Engineer: A phenylalanine is the only aromatic residue at this site on the UPF0235 protein H0T92_17755 from Pyrinomonadaceae, lying among small hydrophobic and polar neighbours.

The target sequence, possibly a single domain, is MIACEERDGAIYFAVRVVPRAAQSVVIGEHDSVLRVKLAAPPVEGAANKELIRLLADVFGVPSRAVEITGGHTSKLKRVRVRGASRAALQNLAAVG

The starting minibinder is SKREENEMDLLKQIARIVLAQYDTLSEKKIREYERYVERVLREGSKKNREFGRELKEFIKEVKLYREGKRGRKELDKAMERIKRAMQ

The two are predicted to dock like this:
């Protein structure tokens, strides 16, 4: 299960990013954290932009609904996604 | 192989998207995913074709649920099945 907080129609959770992938995909859950691969160079702004795009796509929300709330320069990032639920997150992160 | 692994990653990504968006995903996106799965069934590795068949059945059950031809219990069963196949 992903450690998360749900409030005010948004979910808050941590994401660990693996950059320089061939394609951007959700890998699944590890140690209660969502893991993703990003097709982005190891330049901080590029990874953050691609993470926002990936999460918006997999939750089916507009990009503006996704915010990185912390860890902008870290591989362990904290995010908020408006219009997404705990159930959607846990289904998305299903043990693969 | 790397190509085979990337293909499996993308199949699992589709499964995760459909799991998260089963009632809100656009018909256009569903058709796009179905086309990709059909390509894997024609041209993919044995392992990827096997998962592709499970994913095809899952998408079919989701479509039937959205059309009112399946209930929540059938959807939940299909969701558990694809989650097991992802392991």
């Amino acid at each position: 299960m992903i450690a998360c907080e749900e409030r005010d129609g948004a979910i808050y959770f941590a994401v660990r990013v693996v950059p320089r992938a061939a394609q951007s995909v959700v890998i699944g859950e590890h140690d209660s954290v969502l893991r993703v691969k990003l097709a982005a160079p190891p330049v901080e702004g590029a990874a953050n932009k691609e993470l926002i795009r990936l999460l918006a796509d997999v939750f089916g929300v507009p990009s503006r609904a996704v915010e990185i709330t912390g860890g902008h320069t870290s591989k362990l990032k904290r995010v908020r996604v408006r219009g997404a639920s705990r159930a959607a997150l846990q289904n998305l992160a299903a043990v693969g | 192989s790397k190509r085979e692994e990337n293909e499996m990653d993308l199949l699992k990504q589709i499964a995760r998207i459909v799991l998260a968006q089963y009632d809100t995903l656009s018909e256009k996106k569903i058709r796009e995913y179905e086309r990709y799965v059909e390509r894997v069934l024609r041209e993919g590795s044995k392992k990827n074709r096997e998962f592709g068949r499970e994913l095809k059945e899952f998408i079919k059950e989701v479509k039937l649920y959205r059309e009112g031809k399946r209930g929540r219990k059938e959807l939940d069963k299909a969701m558990e099945r694809i989650k097991r196949a992802m392991q």

Analyst: Every structure and binding outcome here is predicted, not measured. Each trial is compared with the baseline, the best design so far.

Engineer: Binder Arg72, in helix 4, has no lasting target contact. What happens to binding with p.Arg72Lys?

Analyst: It probably improves, so the edit joins the baseline. Lysine makes no lasting contact either, leaving the gain unexplained.

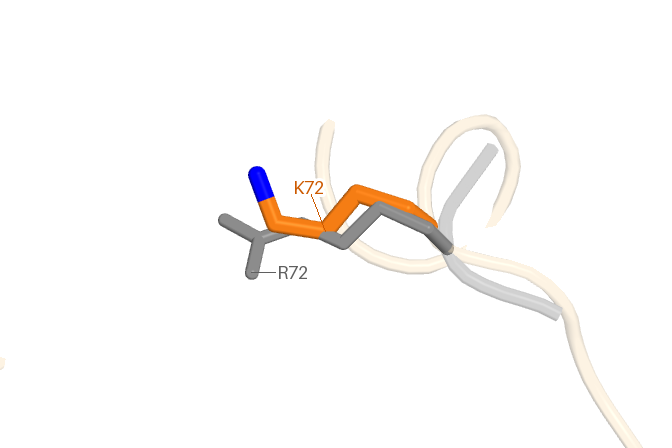
Around p.Arg72Lys no target residue is near enough to draw; close-ups show old side chains gray, new ones orange and target residues blue. Only one of the repeated predictions is pictured each time, with dashes for its possible hydrogen bonds; the discussion ignores those that don't recur across predictions.

Engineer: In helix 1, binder Leu19 rests on target Asn91, and Ala20 on target Ala88 and Leu92. Is p.Leu19Val/p.Ala20Arg neutral?

Analyst: No, it's predicted to be very detrimental. The binder docks differently, with Val19 off the target and Arg20 pairing with target Asp57, near the like-charged Arg53. Arginine may not fit the original spot, but neither edit is isolated.

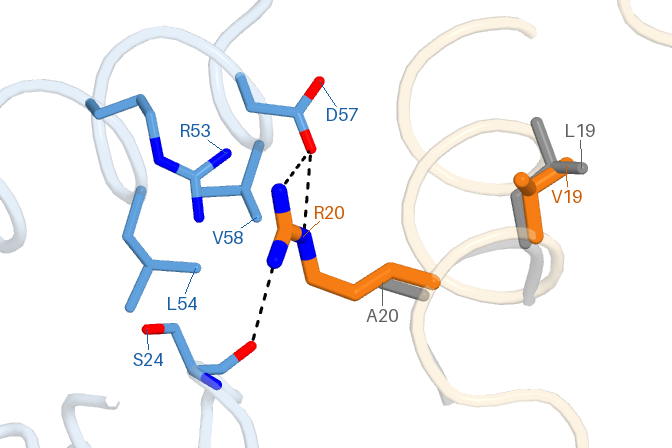
The p.Leu19Val/p.Ala20Arg edits near target Arg53 and Asp57, with the old binder laid onto the new pose.

Engineer: Binder Arg16, in helix 1, hydrogen-bonds to the target backbone at Val26, Ile27, Leu92 and Ala94. Does p.Arg16Pro gain or lose affinity?

Analyst: It loses much predicted affinity. Proline only leans on target Val26, and binder Asp9 loses its salt bridge. Proline cannot donate hydrogen bonds and likely distorts the helix.

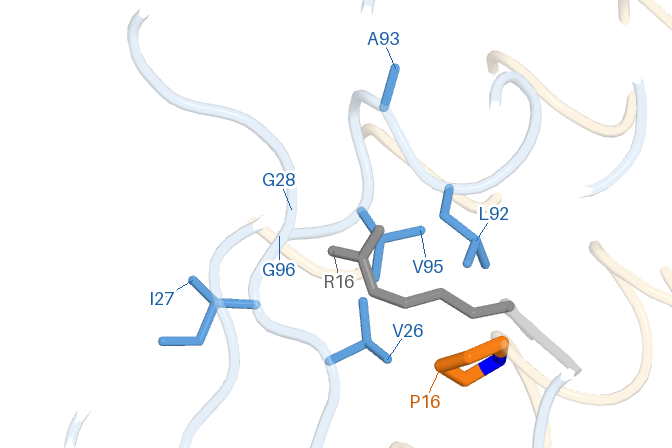
The p.Arg16Pro edit with target Val26, Ile27 and Leu92.

Engineer: Binder Gln21, in a loop, hydrogen-bonds to the backbone of target Asp57 and Val58 and lies against Phe59. What does p.Gln21Arg do?

Analyst: Binding probably deteriorates. Arginine keeps the Asp57 bond and Phe59 contact but loses the Val58 bond. Glutamine's shorter amide seems to match this backbone better.

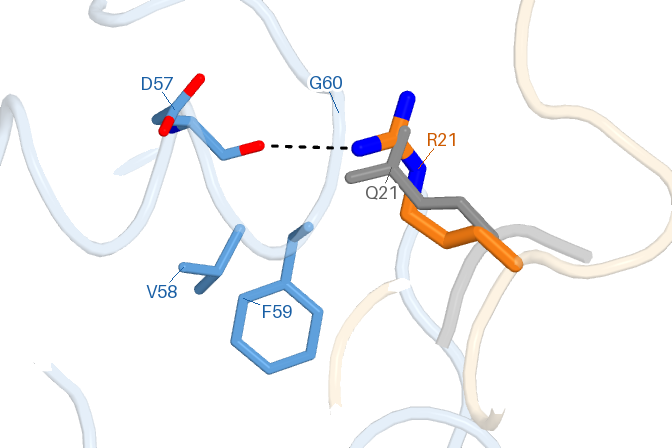
The p.Gln21Arg edit with target Asp57, Val58 and Phe59.

Engineer: Binder Gln13, in helix 1, touches target Val25 and hydrogen-bonds to Val26's backbone. Is p.Gln13Phe neutral?

Analyst: No, the predicted harm is large. The ring reaches target Val25, Val26, Leu54 and Val58, but the hydrogen bond goes. Hydrophobic contact apparently cannot make up for covering a polar backbone group without a partner.

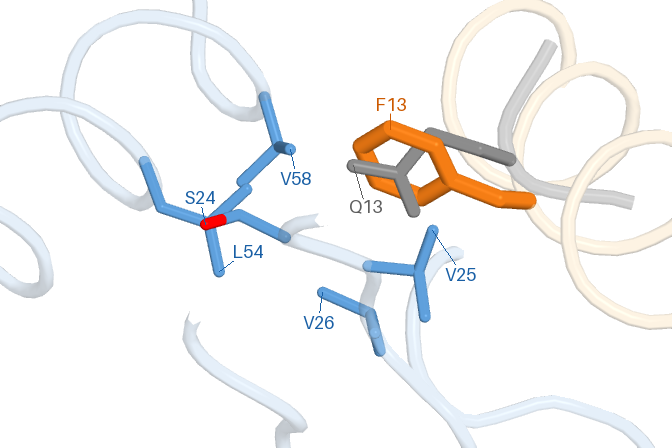
The p.Gln13Phe edit with target Val25, Val26, Leu54 and Val58.

Engineer: Binder Leu19 sits against target Asn91. Does p.Leu19Phe gain or lose affinity?

Analyst: Predicted affinity falls sharply. Phenylalanine still touches Asn91, but binder Ala20 leaves target Leu92, and binder Lys83 loses its hydrogen bond to Asn91. The ring may displace its neighbours.

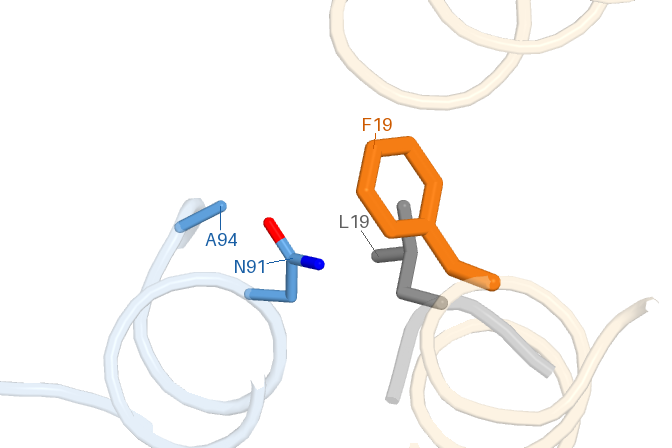
The p.Leu19Phe edit with target Asn91 and Ala94.

Engineer: Binder Met79, in helix 4, also meets target Asn91. What happens with p.Met79Lys?

Analyst: Binding probably deteriorates badly, and no reliable complex emerges. A charge may be poorly tolerated where methionine supplied nonpolar packing.

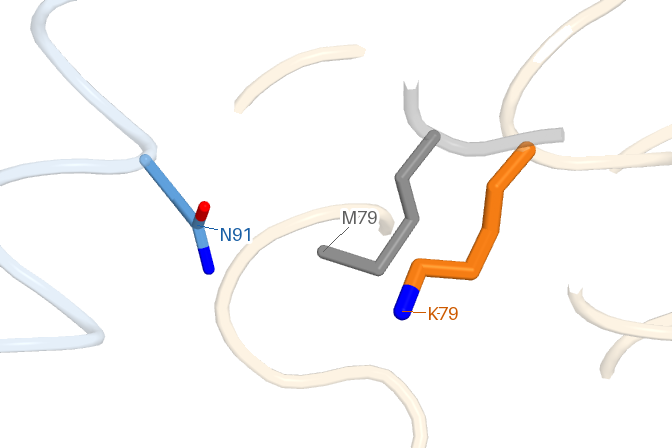
The p.Met79Lys edit with target Asn91.

Engineer: Binder Ala20 nestles against target Ala88 and Leu92. Is p.Ala20His neutral?

Analyst: No, it's predicted to be strongly detrimental, with the binder's placement uncertain. A space that suits a methyl group likely cannot hold a ring.

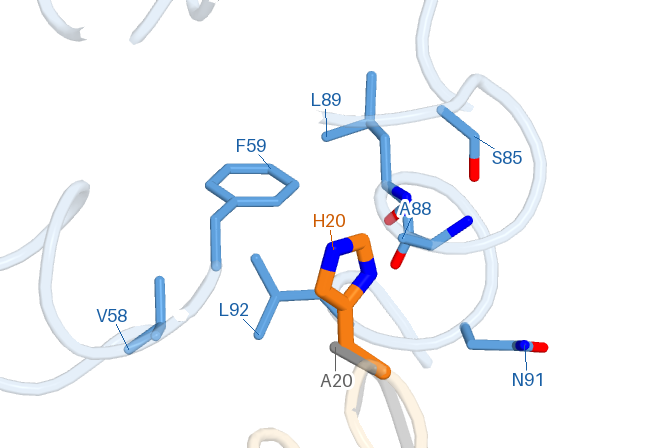
The p.Ala20His variant laid onto the earlier pose, near target Ala88 and Leu92.

Engineer: Binder Leu10, in helix 1, lies against target Gln23. Does p.Leu10Lys gain or lose affinity?

Analyst: It gains predicted affinity and becomes the baseline. Lysine only grazes Gln23, while binder Gln21 picks up target Gly60. A polar side chain may suit this edge better, though the contacts explain little.

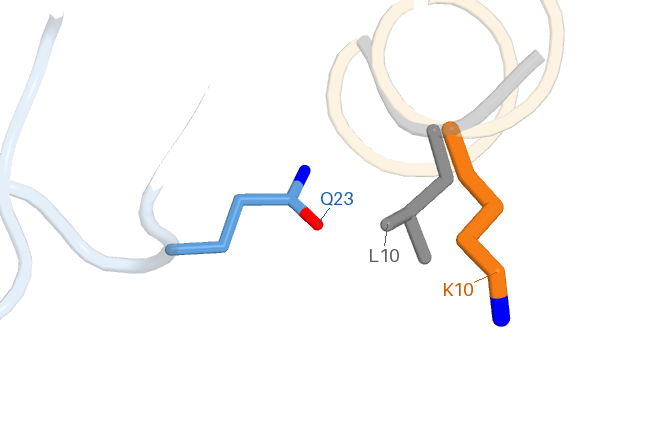
The p.Leu10Lys edit with target Gln23.

Engineer: In this baseline, binder Ala20 touches target Leu92. What happens with p.Ala20Phe?

Analyst: Binding probably deteriorates severely, with no trustworthy docking. Polar and nonpolar rings both fare badly, which points to size.

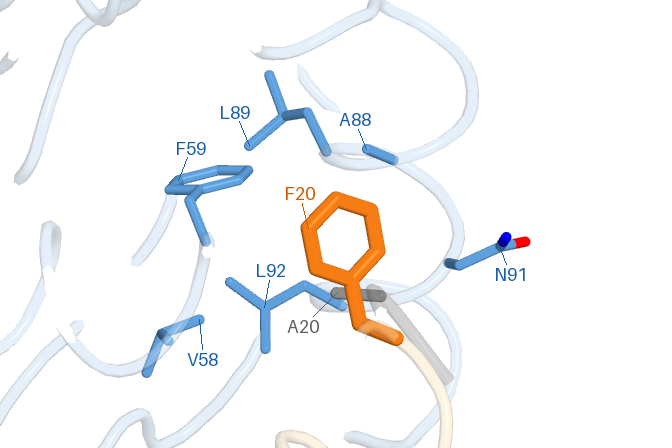
The p.Ala20Phe edit with target Phe59, Ala88 and Leu92.

Engineer: Binder Lys77, in helix 4, has no regular target partner. Is p.Lys77Arg neutral?

Analyst: Yes, roughly neutral in the prediction, so the baseline stays. Arginine preserves the charge and likewise finds no partner.

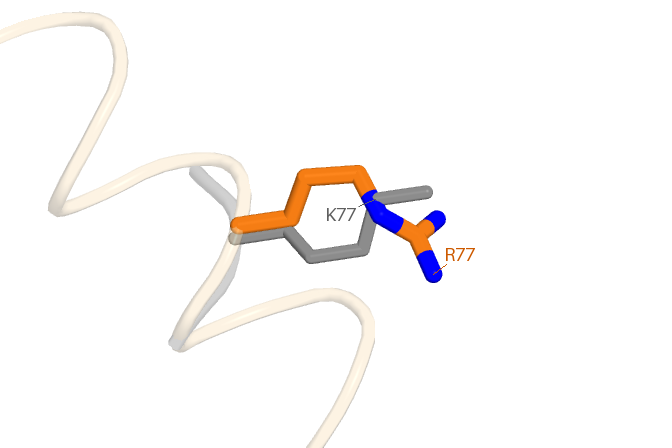
The p.Lys77Arg edit, with no target residue near enough to draw.

Engineer: Binder Lys12, in helix 1, touches the target's terminal Gly96. Does p.Lys12Leu gain or lose affinity?

Analyst: It loses predicted affinity. Leucine lets go of the target, and binder Met79 and Lys83 stop packing against target Asn91. Lysine's reach, or its charge near the chain's end, may help.

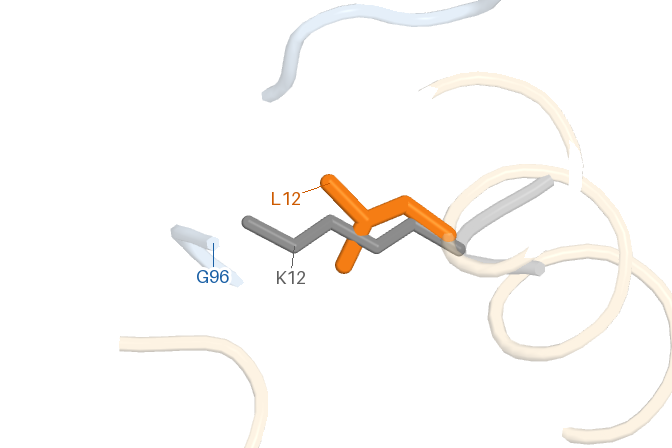
The p.Lys12Leu edit with target Gly96.

Engineer: Binder Asp9, in helix 1, forms a salt bridge with target Lys37. What does p.Asp9Pro do?

Analyst: Binding probably deteriorates greatly. Proline merely brushes target Gln23 and Val25. The lost charge pair and a strained helix could both contribute.

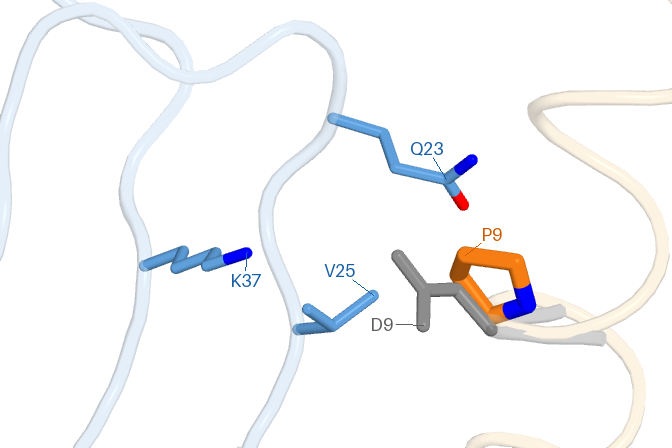
The p.Asp9Pro edit with target Gln23, Val25 and Lys37.

Engineer: Binder Gln21 now touches target Gly60 as well as Asp57, Val58 and Phe59. Is p.Gln21Arg neutral on this baseline?

Analyst: No, it's again predicted to be detrimental. The bond to Val58's backbone disappears as before, strengthening the inference that it matters.

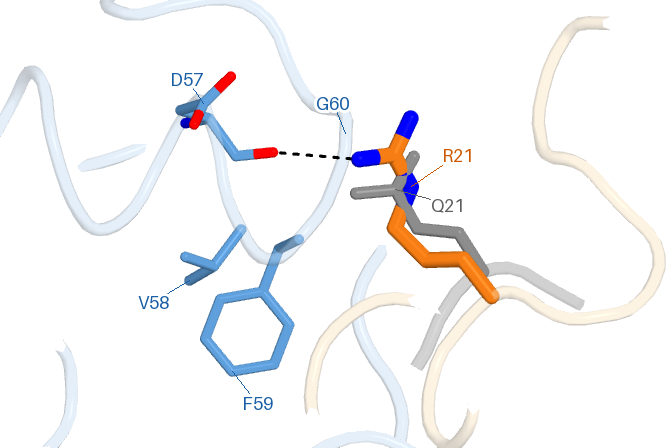
The p.Gln21Arg edit with target Asp57, Val58, Phe59 and Gly60.

Engineer: Binder Arg16 links the target's Val26 and Ile27 strand to Leu92 and Ala94. Does p.Arg16Lys gain or lose affinity?

Analyst: It loses a great deal of predicted affinity. Lysine keeps the strand's hydrogen bonds but misses Leu92 and Ala94. Charge alone seems insufficient; arginine's broad guanidinium group can span both segments.

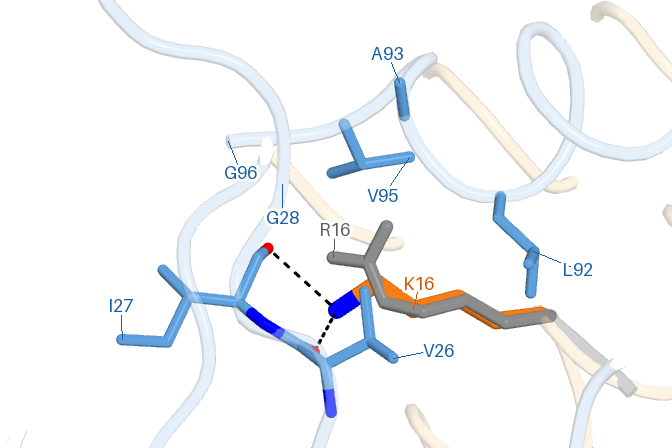
The p.Arg16Lys edit with target Val26, Ile27 and Leu92.

Engineer: Binder Ala20 contacts target Leu92, while binder Lys83, in helix 4, hydrogen-bonds to target Asn91 and touches Ala94. What happens with p.Ala20Leu/p.Lys83Ile?

Analyst: Binding probably deteriorates steeply, and no dependable arrangement appears. Crowding at position 20 fits the earlier trials, but losing lysine's hydrogen bond could also matter.

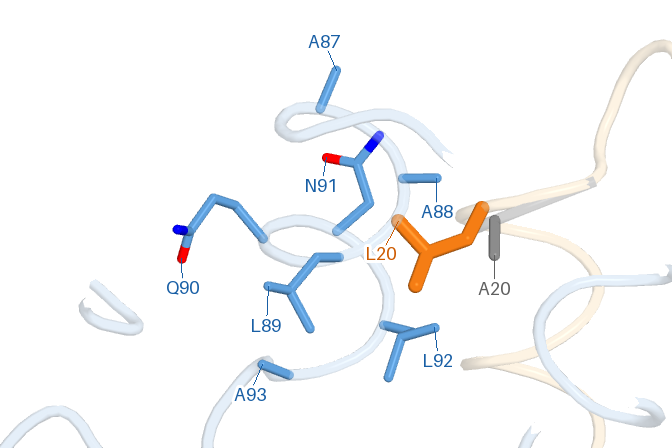
The p.Ala20Leu edit, with the variant laid onto the earlier pose near target Ala88 and Leu92.

Engineer: In helix 4, binder Glu80 has no lasting target contact, and Met86 skims target Ala94, Val95 and Gly96. Is p.Glu80Lys/p.Met86Leu neutral?

Analyst: No, it's predicted to be beneficial, and both edits enter the baseline. Leu86 settles on target Ala94, while Lys80 stays clear. Binder Lys83 gains a backbone bond to target Val95, and Arg16 trades Ala94 for Ala93. A snugger fit at the target's tail may help, but neither edit can be credited alone.

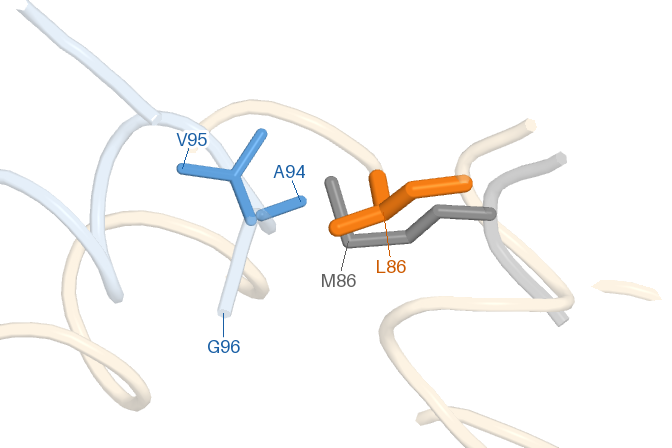
The p.Met86Leu edit with target Ala94, Val95 and Gly96.

Engineer: Binder Arg16 now bonds to target Val26, Ile27, Leu92 and Ala93, and its helix neighbour Ile17 touches target Val58. Does p.Arg16Leu/p.Ile17Met gain or lose affinity?

Analyst: Predicted affinity drops heavily, with no credible placement. Leucine's side chain cannot hydrogen-bond, a likely cause, though methionine's share is unknown.

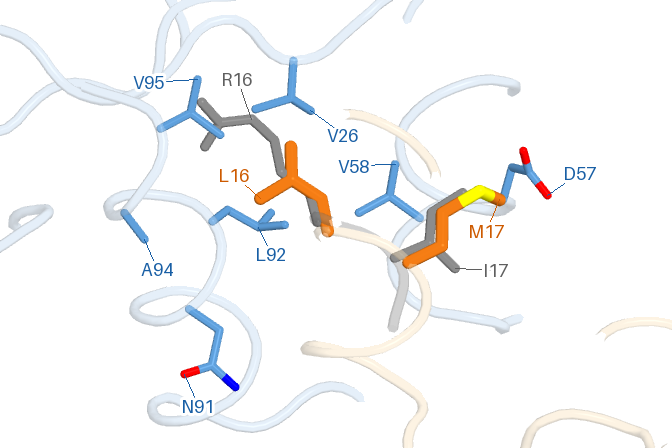
The p.Arg16Leu/p.Ile17Met edits with target Val26, Val58 and Leu92.

Engineer: Binder Arg16 has those same partners, and Leu19 meets target Asn91 through packing and a backbone hydrogen bond. What happens with p.Arg16Leu/p.Leu19Ile?

Analyst: Binding probably deteriorates drastically, and the docking is again uncertain. Every variant lacking Arg16 fares badly, so its loss may suffice; isoleucine's own effect is unresolved.

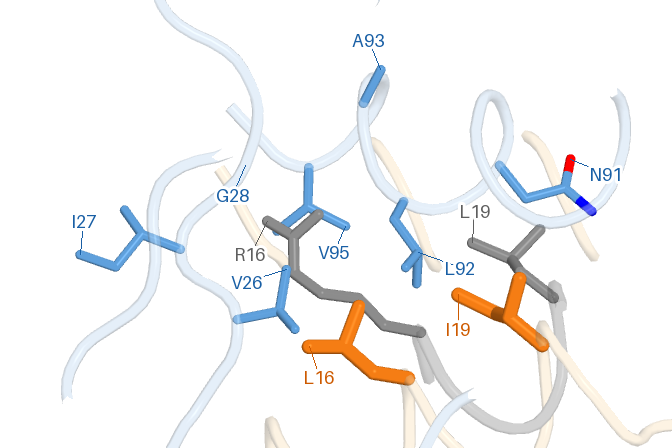
The p.Arg16Leu/p.Leu19Ile edits with target Val26, Asn91 and Leu92.

Engineer: Which design comes out best?

Analyst: The one carrying p.Leu10Lys/p.Arg72Lys/p.Glu80Lys/p.Met86Leu. Its predicted binding is far better than the start's, with a confidently modelled interface.

Its sequence is SKREENEMDKLKQIARIVLAQYDTLSEKKIREYERYVERVLREGSKKNREFGRELKEFIKEVKLYREGKRGKKELDKAMKRIKRALQ

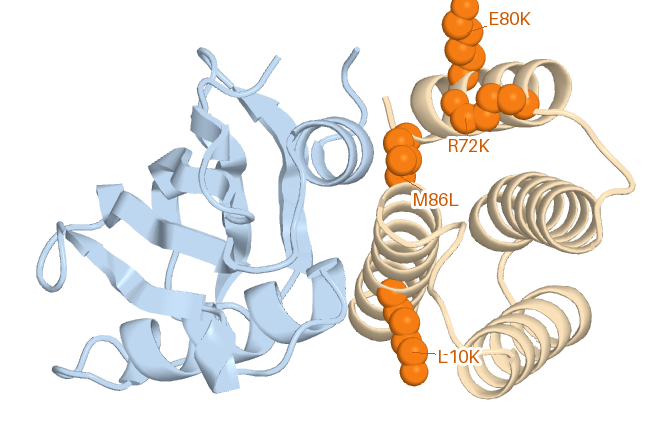
The final complex, with the target pale blue, the binder pale orange and side chains changed from the start as orange spheres.

Engineer: What does this target want from a binder?

Analyst: The predictions favor precise hydrogen bonds to its backbone: from binder Arg16, bridging the strand and the region around target Leu92, from Gln13 to target Val26, and from Gln21 to target Asp57 and Val58. They favor a tiny residue at binder position 20, aspartate at 9 facing target Lys37, and Lys12. Binder Leu19, Met79 and Lys83 surround target Asn91, and Ile17 covers target Val58, though Ile17 and Lys83 are never changed alone.

The predicted gains come at the margins or away from the interface: lysines at binder positions 10 and 72, and Lys80 together with Leu86. The predictions argue against prolines in helix 1, rings at 13, 19 or 20, lysine at 79, arginine at 21, and replacing Arg16, even with lysine.